Substitutions in a minibinder against a glutamine amidotransferase domain

A cysteine next to the amino terminus, the usual catalytic nucleophile in this enzyme family, marked the site on the target, a glutamine amidotransferase type-2 domain-containing protein from Pseudomonadota. The binder was a 79-residue miniprotein.

Target sequence: MCGIIGIVSSDQVNHQIYDGLTVLQHRGQHSAGIATCQDQRLFQKKSIGLVRDIFSSEDMQSLIGNIGIGHVRYPTAGSSGLSEAQPFM

Starting binder sequence: MRKYKLTLIGEYDEKTGEERFKPRLEGLDFKSKKERKEVVEDMKDAKRIALIKSAEEEEDFDIRKALREVIRRVKKKLQ

Predicted structure:
Amino acid sequence: MCGIIGIVSSDQVNHQIYDGLTVLQHRGQHSAGIATCQDQRLFQKKSIGLVRDIFSSEDMQSLIGNIGIGHVRYPTAGSSGLSEAQPFM
Amino acid sequence: MRKYKLTLIGEYDEKTGEERFKPRLEGLDFKSKKERKEVVEDMKDAKRIALIKSAEEEEDFDIRKALREVIRRVKKKLQ
């Protein structure tokens, strides 16, 4: 399951995407990512963790652009298919 | 200065293919209901493609191309 937000605006989208991801993240605990584009230059960051832990003030200053996409991701029902820990029985 | 904001937000379940996206269009002055609907559908299509690639093969996905295509379609509709 992925939470997705995409924004195309006359203004910078970075903070708006960040805010949207924090709302979505209650479903996407494993990772988050932001990608923005300004004048054909792509800026992006993604990592494992919480949105508030991943994206620093410096990261946000670098993620410039009037178009962007953000996603949060969590394991889809992997309890049966991802049993590497398996001792929960 | 003309201000606009197009937002598509929601969830995509890669397992079932179900999607729940809510488009929001702000600060745009569409000439007709048909034009507005076309822009919304174009944005949903671009986001759907981006979501699928991000969920399955993130390293193979060119998010720049997807974002540029959304922008191109929106700008074309505003002309």

In the starting model, the binder's first strand paired with the target's backbone from Cys2 to Ser10, and two binder helices lay against the target's sheet. All structures and effects were computed rather than measured, with each effect taken from a comparison of predicted interfaces. Every round altered the best design so far, called the parent, and was judged against it.

Round 1. K5E, in the binder's first strand, left the ranking essentially unchanged. Lys5 had packed against target Ile7 and Ser9 and hydrogen-bonded to Gln16. Glutamate kept the Ser9 and Gln16 contacts, while binder Thr7 took up packing on target Ile7. A glutamine amide can both donate and accept hydrogen bonds, which may explain why either charge was tolerated. The substitution was not kept.

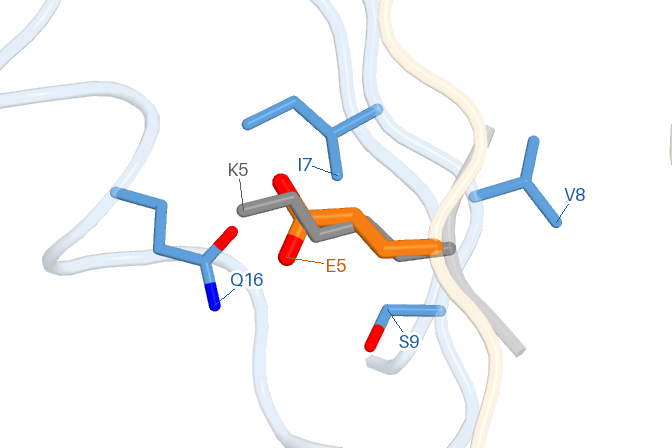
K5E near target Ile7, Val8, Ser9 and Gln16, with the old side chain in gray, the new one in orange and target residues in blue. In every panel, a dashed line is a polar contact in that particular model; the description keeps to bonds found in a majority of the models.

Round 2. With M43Y, in the first helix, predicted binding stayed about the same. Met43 had only grazed target Gly6, whereas tyrosine packed against Gly6 and Val8 and hydrogen-bonded to the backbone of Gly6 and Ile7. The added contacts brought no evident benefit, and methionine was retained.

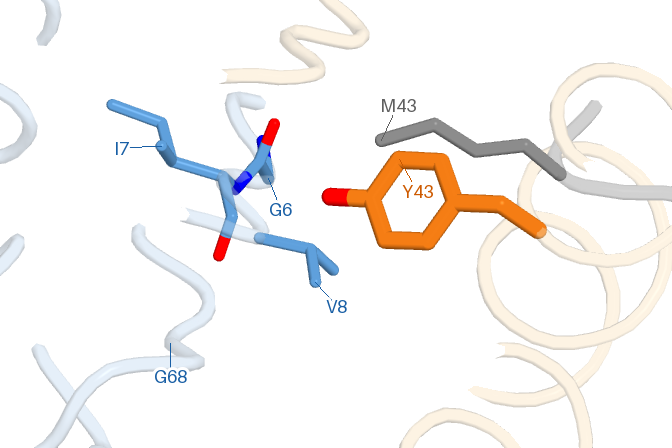
M43Y near target Gly6, Ile7, Val8 and Gly68.

Round 3. K47L, also in the first helix, improved the modelled interface greatly. Lysine and leucine both packed against target Gly6 and Ile69. Elsewhere, binder Met43 settled onto Gly6, and binder Glu11 lost its salt bridge to target Arg27. The gain probably came from removing a charge from a nonpolar patch, where leucine can be buried at far lower cost. This design became the parent.

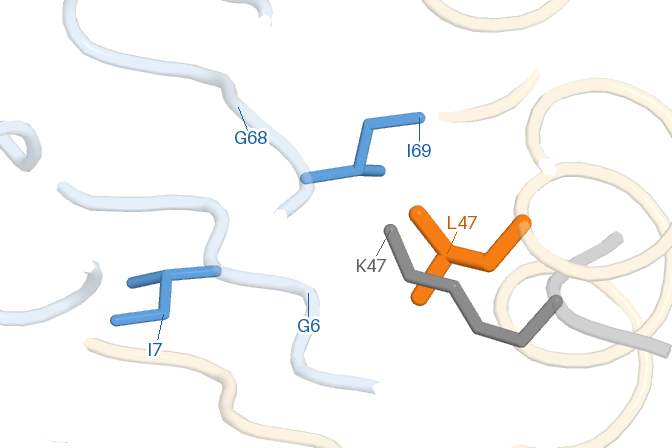
K47L near target Gly6, Ile7, Gly68 and Ile69.

Round 4. Y12D, late in the first strand, was computed to be unfavorable. Aspartate preserved the backbone hydrogen bonding that Tyr12 had made with target Cys2, so the contacts did not explain the result. Its poor strand-forming tendency may have contributed. The parent kept tyrosine.

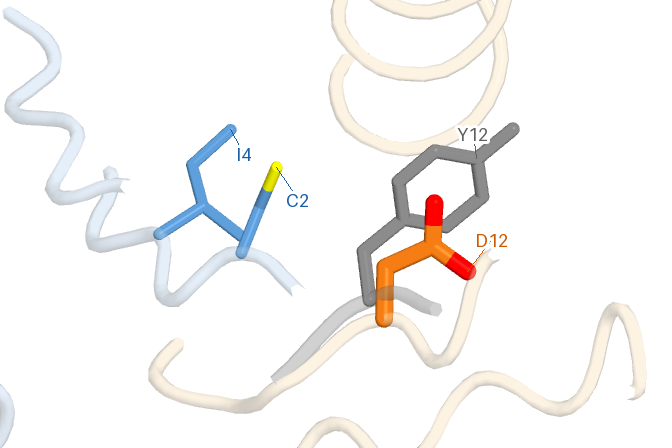
Y12D near target Cys2 and Ile4.

Round 5. L8M in the first strand and E35H in the first helix together made little difference to the ranking. Position 8 stayed paired with the backbone of target Gly6, and position 35 had no stable target contact in either form. Binder Met43 left target Gly6, Ile7 and Val8, while binder Leu51 gained target Ile5, Gly6 and Ile69, changes that may have offset each other. Neither substitution was carried forward.

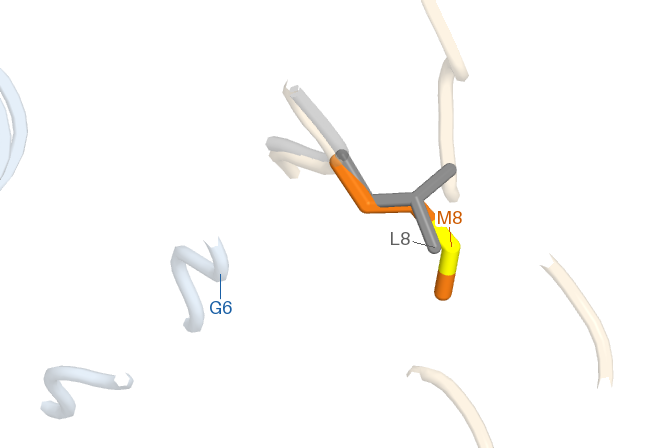
L8M near target Gly6.

Round 6. The model rated L51F, in the first helix, about as likely to bind as the parent. Phenylalanine packed against target Cys2 and Ile4 just as leucine had, suggesting that this nonpolar spot had room for a ring but no need of one. Leucine stayed.

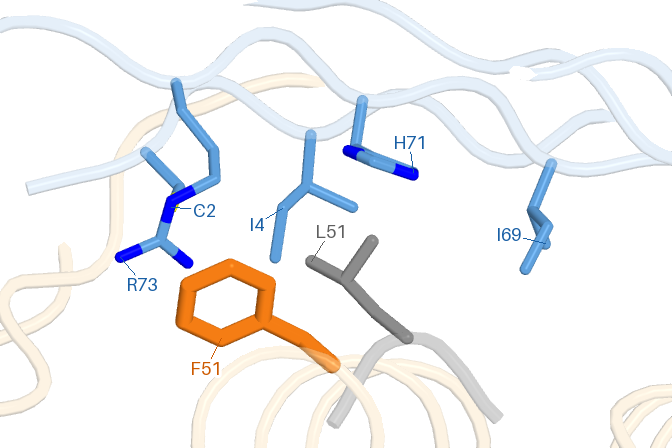
L51F near target Cys2, Ile4, Ile69, His71 and Arg73.

Round 7. L6H and Y12F, both in the first strand, ranked far worse. In the parent, Leu6 and Tyr12 paired through their backbones with target Val8 and Cys2, respectively, but the variant could not be placed on the target with confidence. A polar histidine or the loss of the tyrosine hydroxyl might have unsettled the strand. Their effects could not be separated, and both were discarded.

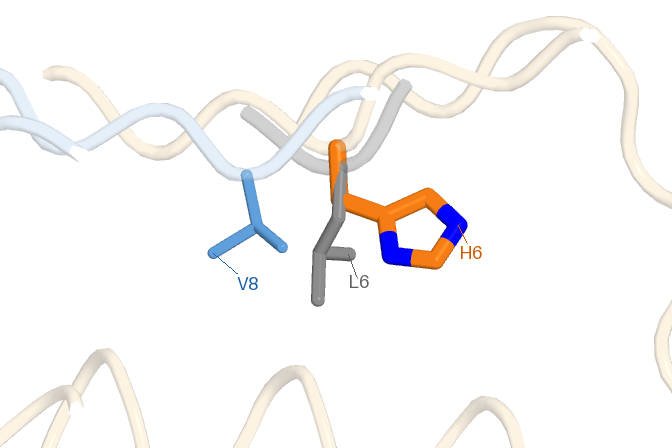
L6H near target Val8.

Round 8. F30Y, in a binder loop, made predicted binding much stronger. Neither residue held a steady contact with the target, although binder Glu14 gained packing on target Met1 and binder Ile63 on target Gly33. The added hydroxyl may have acted through the binder's own fold, but the contacts gave no direct explanation. The variant became the parent.

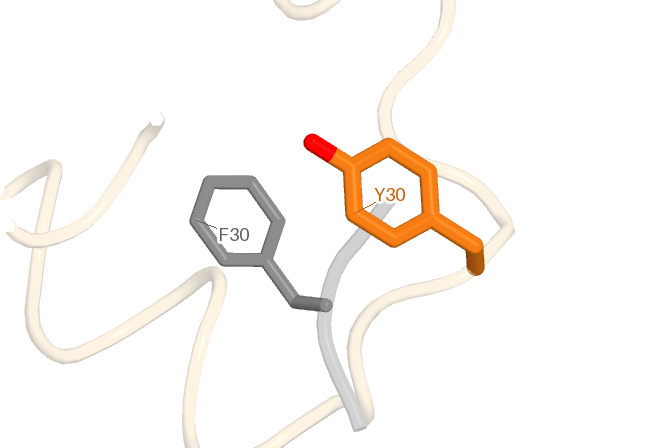
F30Y, with the old binder laid onto the new pose and no target residue close enough to be drawn.

Round 9. With L67E, in the second helix, the modelled interface deteriorated sharply. Binder Leu67 had sat among target Ala35, Thr36, Leu42, Ile67, Gly68 and Ile69. The pose shifted, and glutamate instead packed against target Cys37 and Ile67 and hydrogen-bonded to Gln40 and the backbone of Asp39 and Gln40. Binder Glu11 regained its salt bridge to target Arg27, but these polar bonds apparently could not make up for vacating a largely hydrophobic pocket. The substitution was rejected.

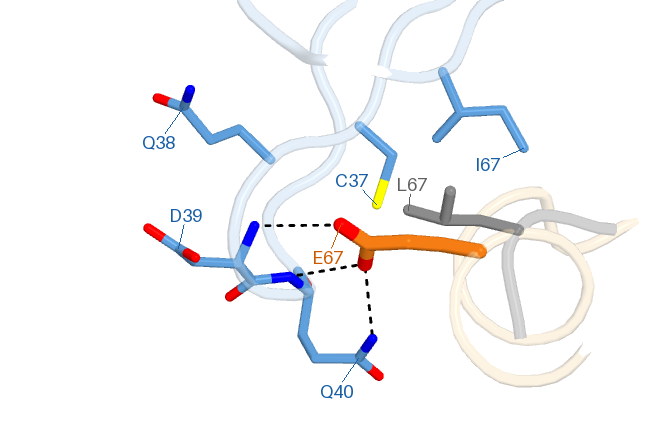
L67E near target Cys37, Gln38, Asp39, Gln40 and Ile67, with the old binder laid onto the new pose.

Round 10. L67I, at the same position, was computed to be strongly unfavorable. Of leucine's partners, isoleucine kept only target Ile67, and it added Cys37. Binder Phe61 also lost its packing on target His71. Isoleucine is as nonpolar as leucine but branches nearer the backbone, so the pocket seemed to select for shape as well as hydrophobicity. Leucine was retained.

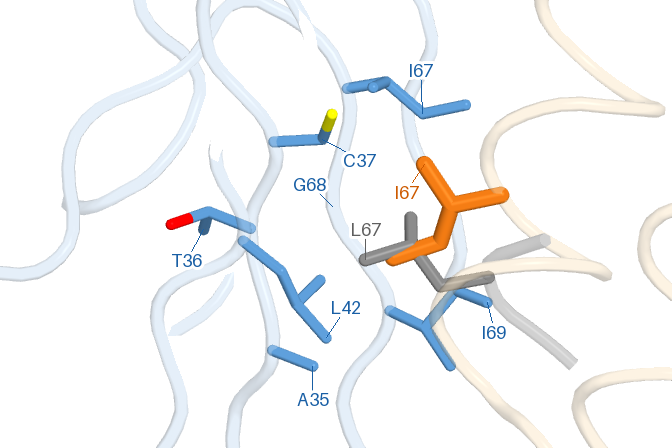
L67I near target Ala35, Thr36, Cys37, Leu42, Ile67, Gly68 and Ile69.

Round 11. K15E, in the loop after the first strand, made the design less likely to bind, by the model. Lys15 had brushed target Thr76 and Ser79, whereas glutamate made no lasting contact, and binder Glu14 lost its packing on target Met1. A further negative charge beside binder Asp13 and Glu14 may have disturbed the loop. The parent was unchanged.

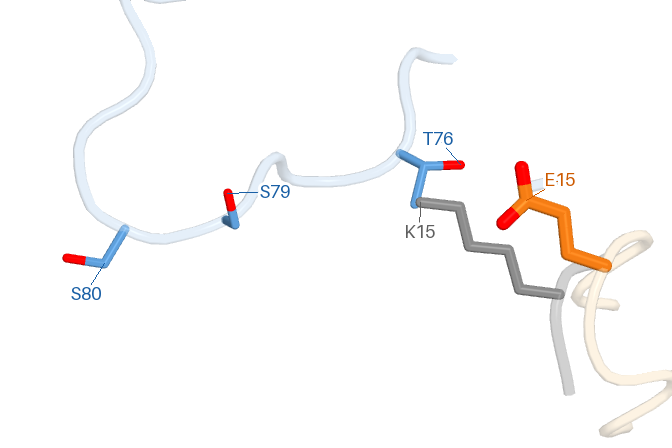
K15E near target Thr76, Ser79 and Ser80.

Round 12. K5R in the first strand, combined with E58P in the loop between the helices, ranked better. Arginine kept lysine's packing on target Ile7, Ser9 and Gln16 but lost the hydrogen bond to Gln16. Pro58 lightly touched target Arg73, where glutamate had made no stable contact, and binder Ser54 gained packing on target His71. Proline may have stiffened the loop, but neither substitution was tested alone. Both entered the new parent.

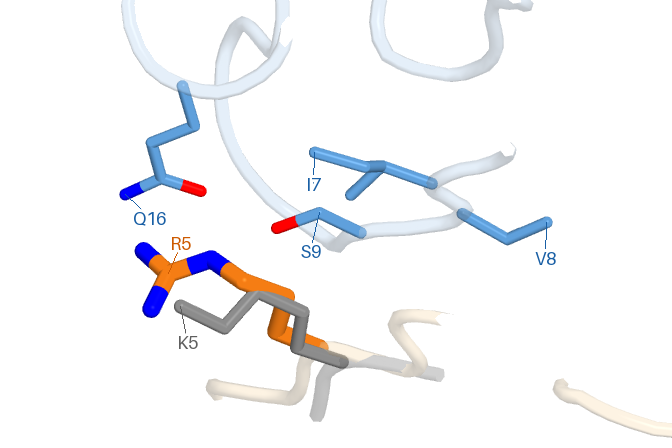
K5R near target Ile7, Val8, Ser9 and Gln16.

Round 13. Predicted binding was much weaker with L51I and A55K, both in the first helix. Isoleucine kept target Cys2 and Ile4 but lost leucine's contact with Gly3, and lysine gave up alanine's packing on Cys2. Binder Ser54 also lost its hydrogen bond and packing with target His71. Branching at position 51, or bulk and charge at 55, could have loosened this end of the helix. Neither was kept.

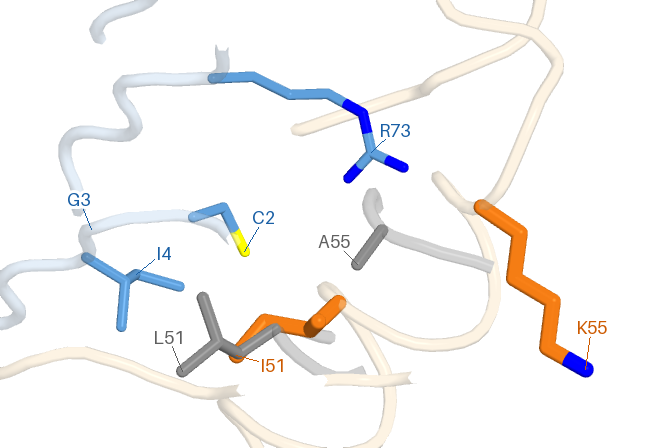
L51I and A55K near target Cys2, Gly3, Ile4 and Arg73.

Round 14. T7W in the first strand and S54Q in the first helix were jointly computed to be unfavorable. Thr7 had packed against target Ile5 and Ile7, while tryptophan touched only Ile7. Glutamine kept serine's hydrogen bond and packing with target His71 and reached Cys2, but the bond from this residue's backbone to target Arg73 disappeared. Either larger side chain may have fitted poorly, and the pair was dropped.

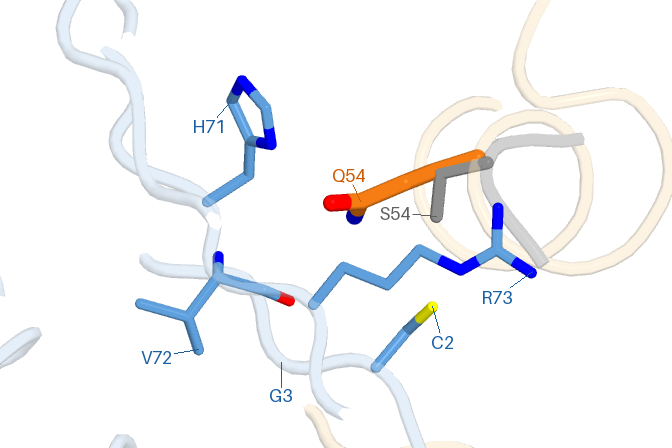
S54Q near target Cys2, Gly3, His71, Val72 and Arg73.

Round 15. The modelled interface deteriorated with A55R in the first helix and F61Y in the following loop. Arginine only skimmed target Cys2, on which alanine had packed, whereas tyrosine preserved phenylalanine's contact with target His71. The backbone of binder Ser54 lost its bond to target Arg73. As in round 13, the result was consistent with a preference for a small residue at position 55, though that change was never isolated. The parent stood.

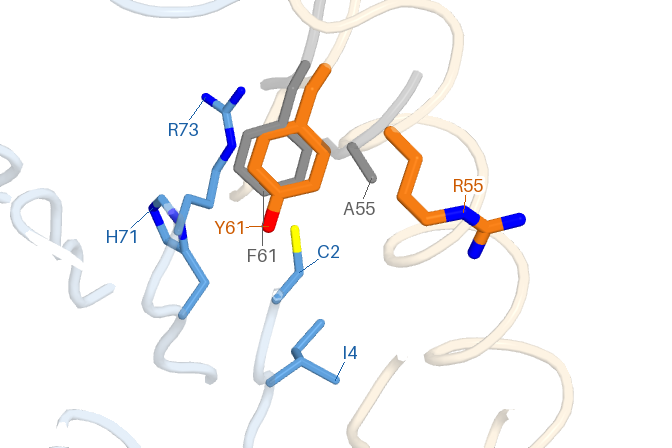
F61Y and A55R near target Cys2, Ile4, His71 and Arg73.

Round 16. E11Q, in the first strand, was computed to be about neutral. Both side chains packed against target Leu24. The parent had no salt bridge here, so the charge was probably contributing little. Glutamate remained.

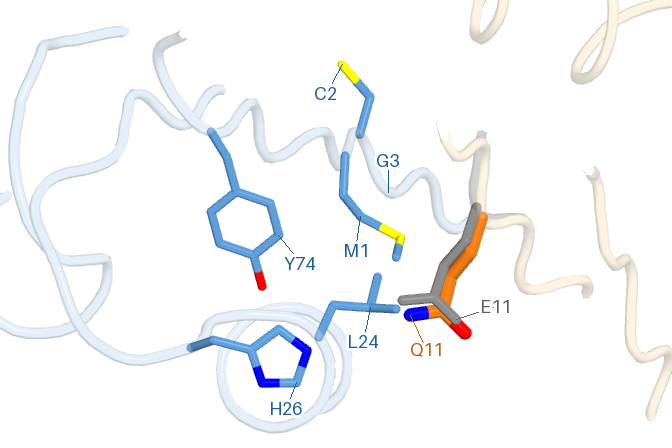
E11Q near target Met1, Cys2, Gly3, Leu24, His26 and Tyr74.

Round 17. R68I, in the second helix, ranked level with the parent. Isoleucine packed against target Leu42 as arginine had, suggesting that a nonpolar stretch of side chain sufficed. The bond between binder Ser54 and target Arg73 was again lost, here without evident cost. The substitution was not adopted.

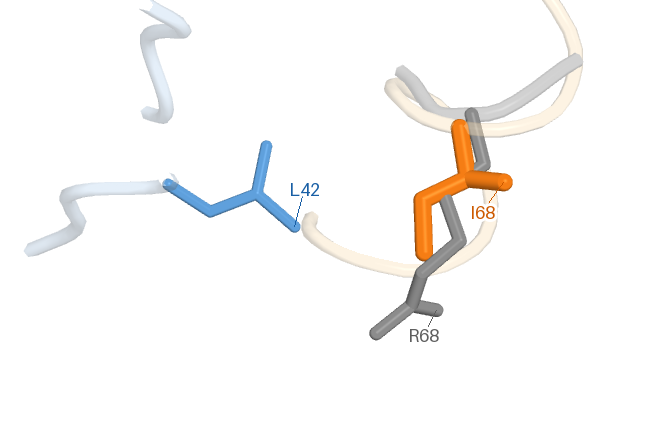
R68I near target Leu42.

The best design overall came from round 12 and carried K5R, F30Y, K47L and E58P. It ranked far better than the starting binder, and its interface was predicted with confidence.

Final binder sequence: MRKYRLTLIGEYDEKTGEERFKPRLEGLDYKSKKERKEVVEDMKDALRIALIKSAEEPEDFDIRKALREVIRRVKKKLQ

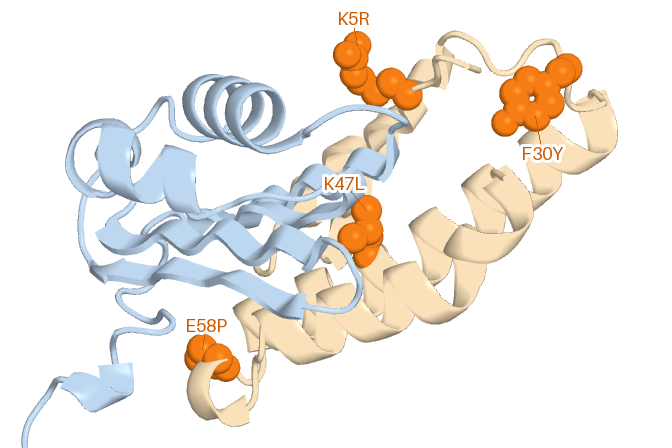
The whole final complex, with the target in pale blue, the binder in pale orange and side chains that differ from the start as orange spheres.

The predictions favored a binder whose Tyr4, Leu6, Leu8, Gly10 and Tyr12 paired with the target's backbone from Ser10 to Cys2, backed by nonpolar helix faces. The clearest preferences were for leucine at binder position 47, against target Ile4 and Ile69, and leucine at 67, in the pocket around target Ala35, Leu42 and Ile69. Binder position 51 accepted leucine or phenylalanine. Near target Cys2 and His71, the small binder residues Ser54 and Ala55 appeared preferable, although the evidence came only from paired substitutions. Away from the interface, the model favored tyrosine at binder position 30, while Arg5 and Pro58 were supported only together.

The predictions argued against charge at binder positions 47 and 67, isoleucine at 67, acidic residues at 12 and 15, and the combination of L6H with Y12F. Extra hydrogen bonds and salt bridges did not reliably improve predicted binding, and well-fitted nonpolar packing beside an intact strand pairing appeared to matter more.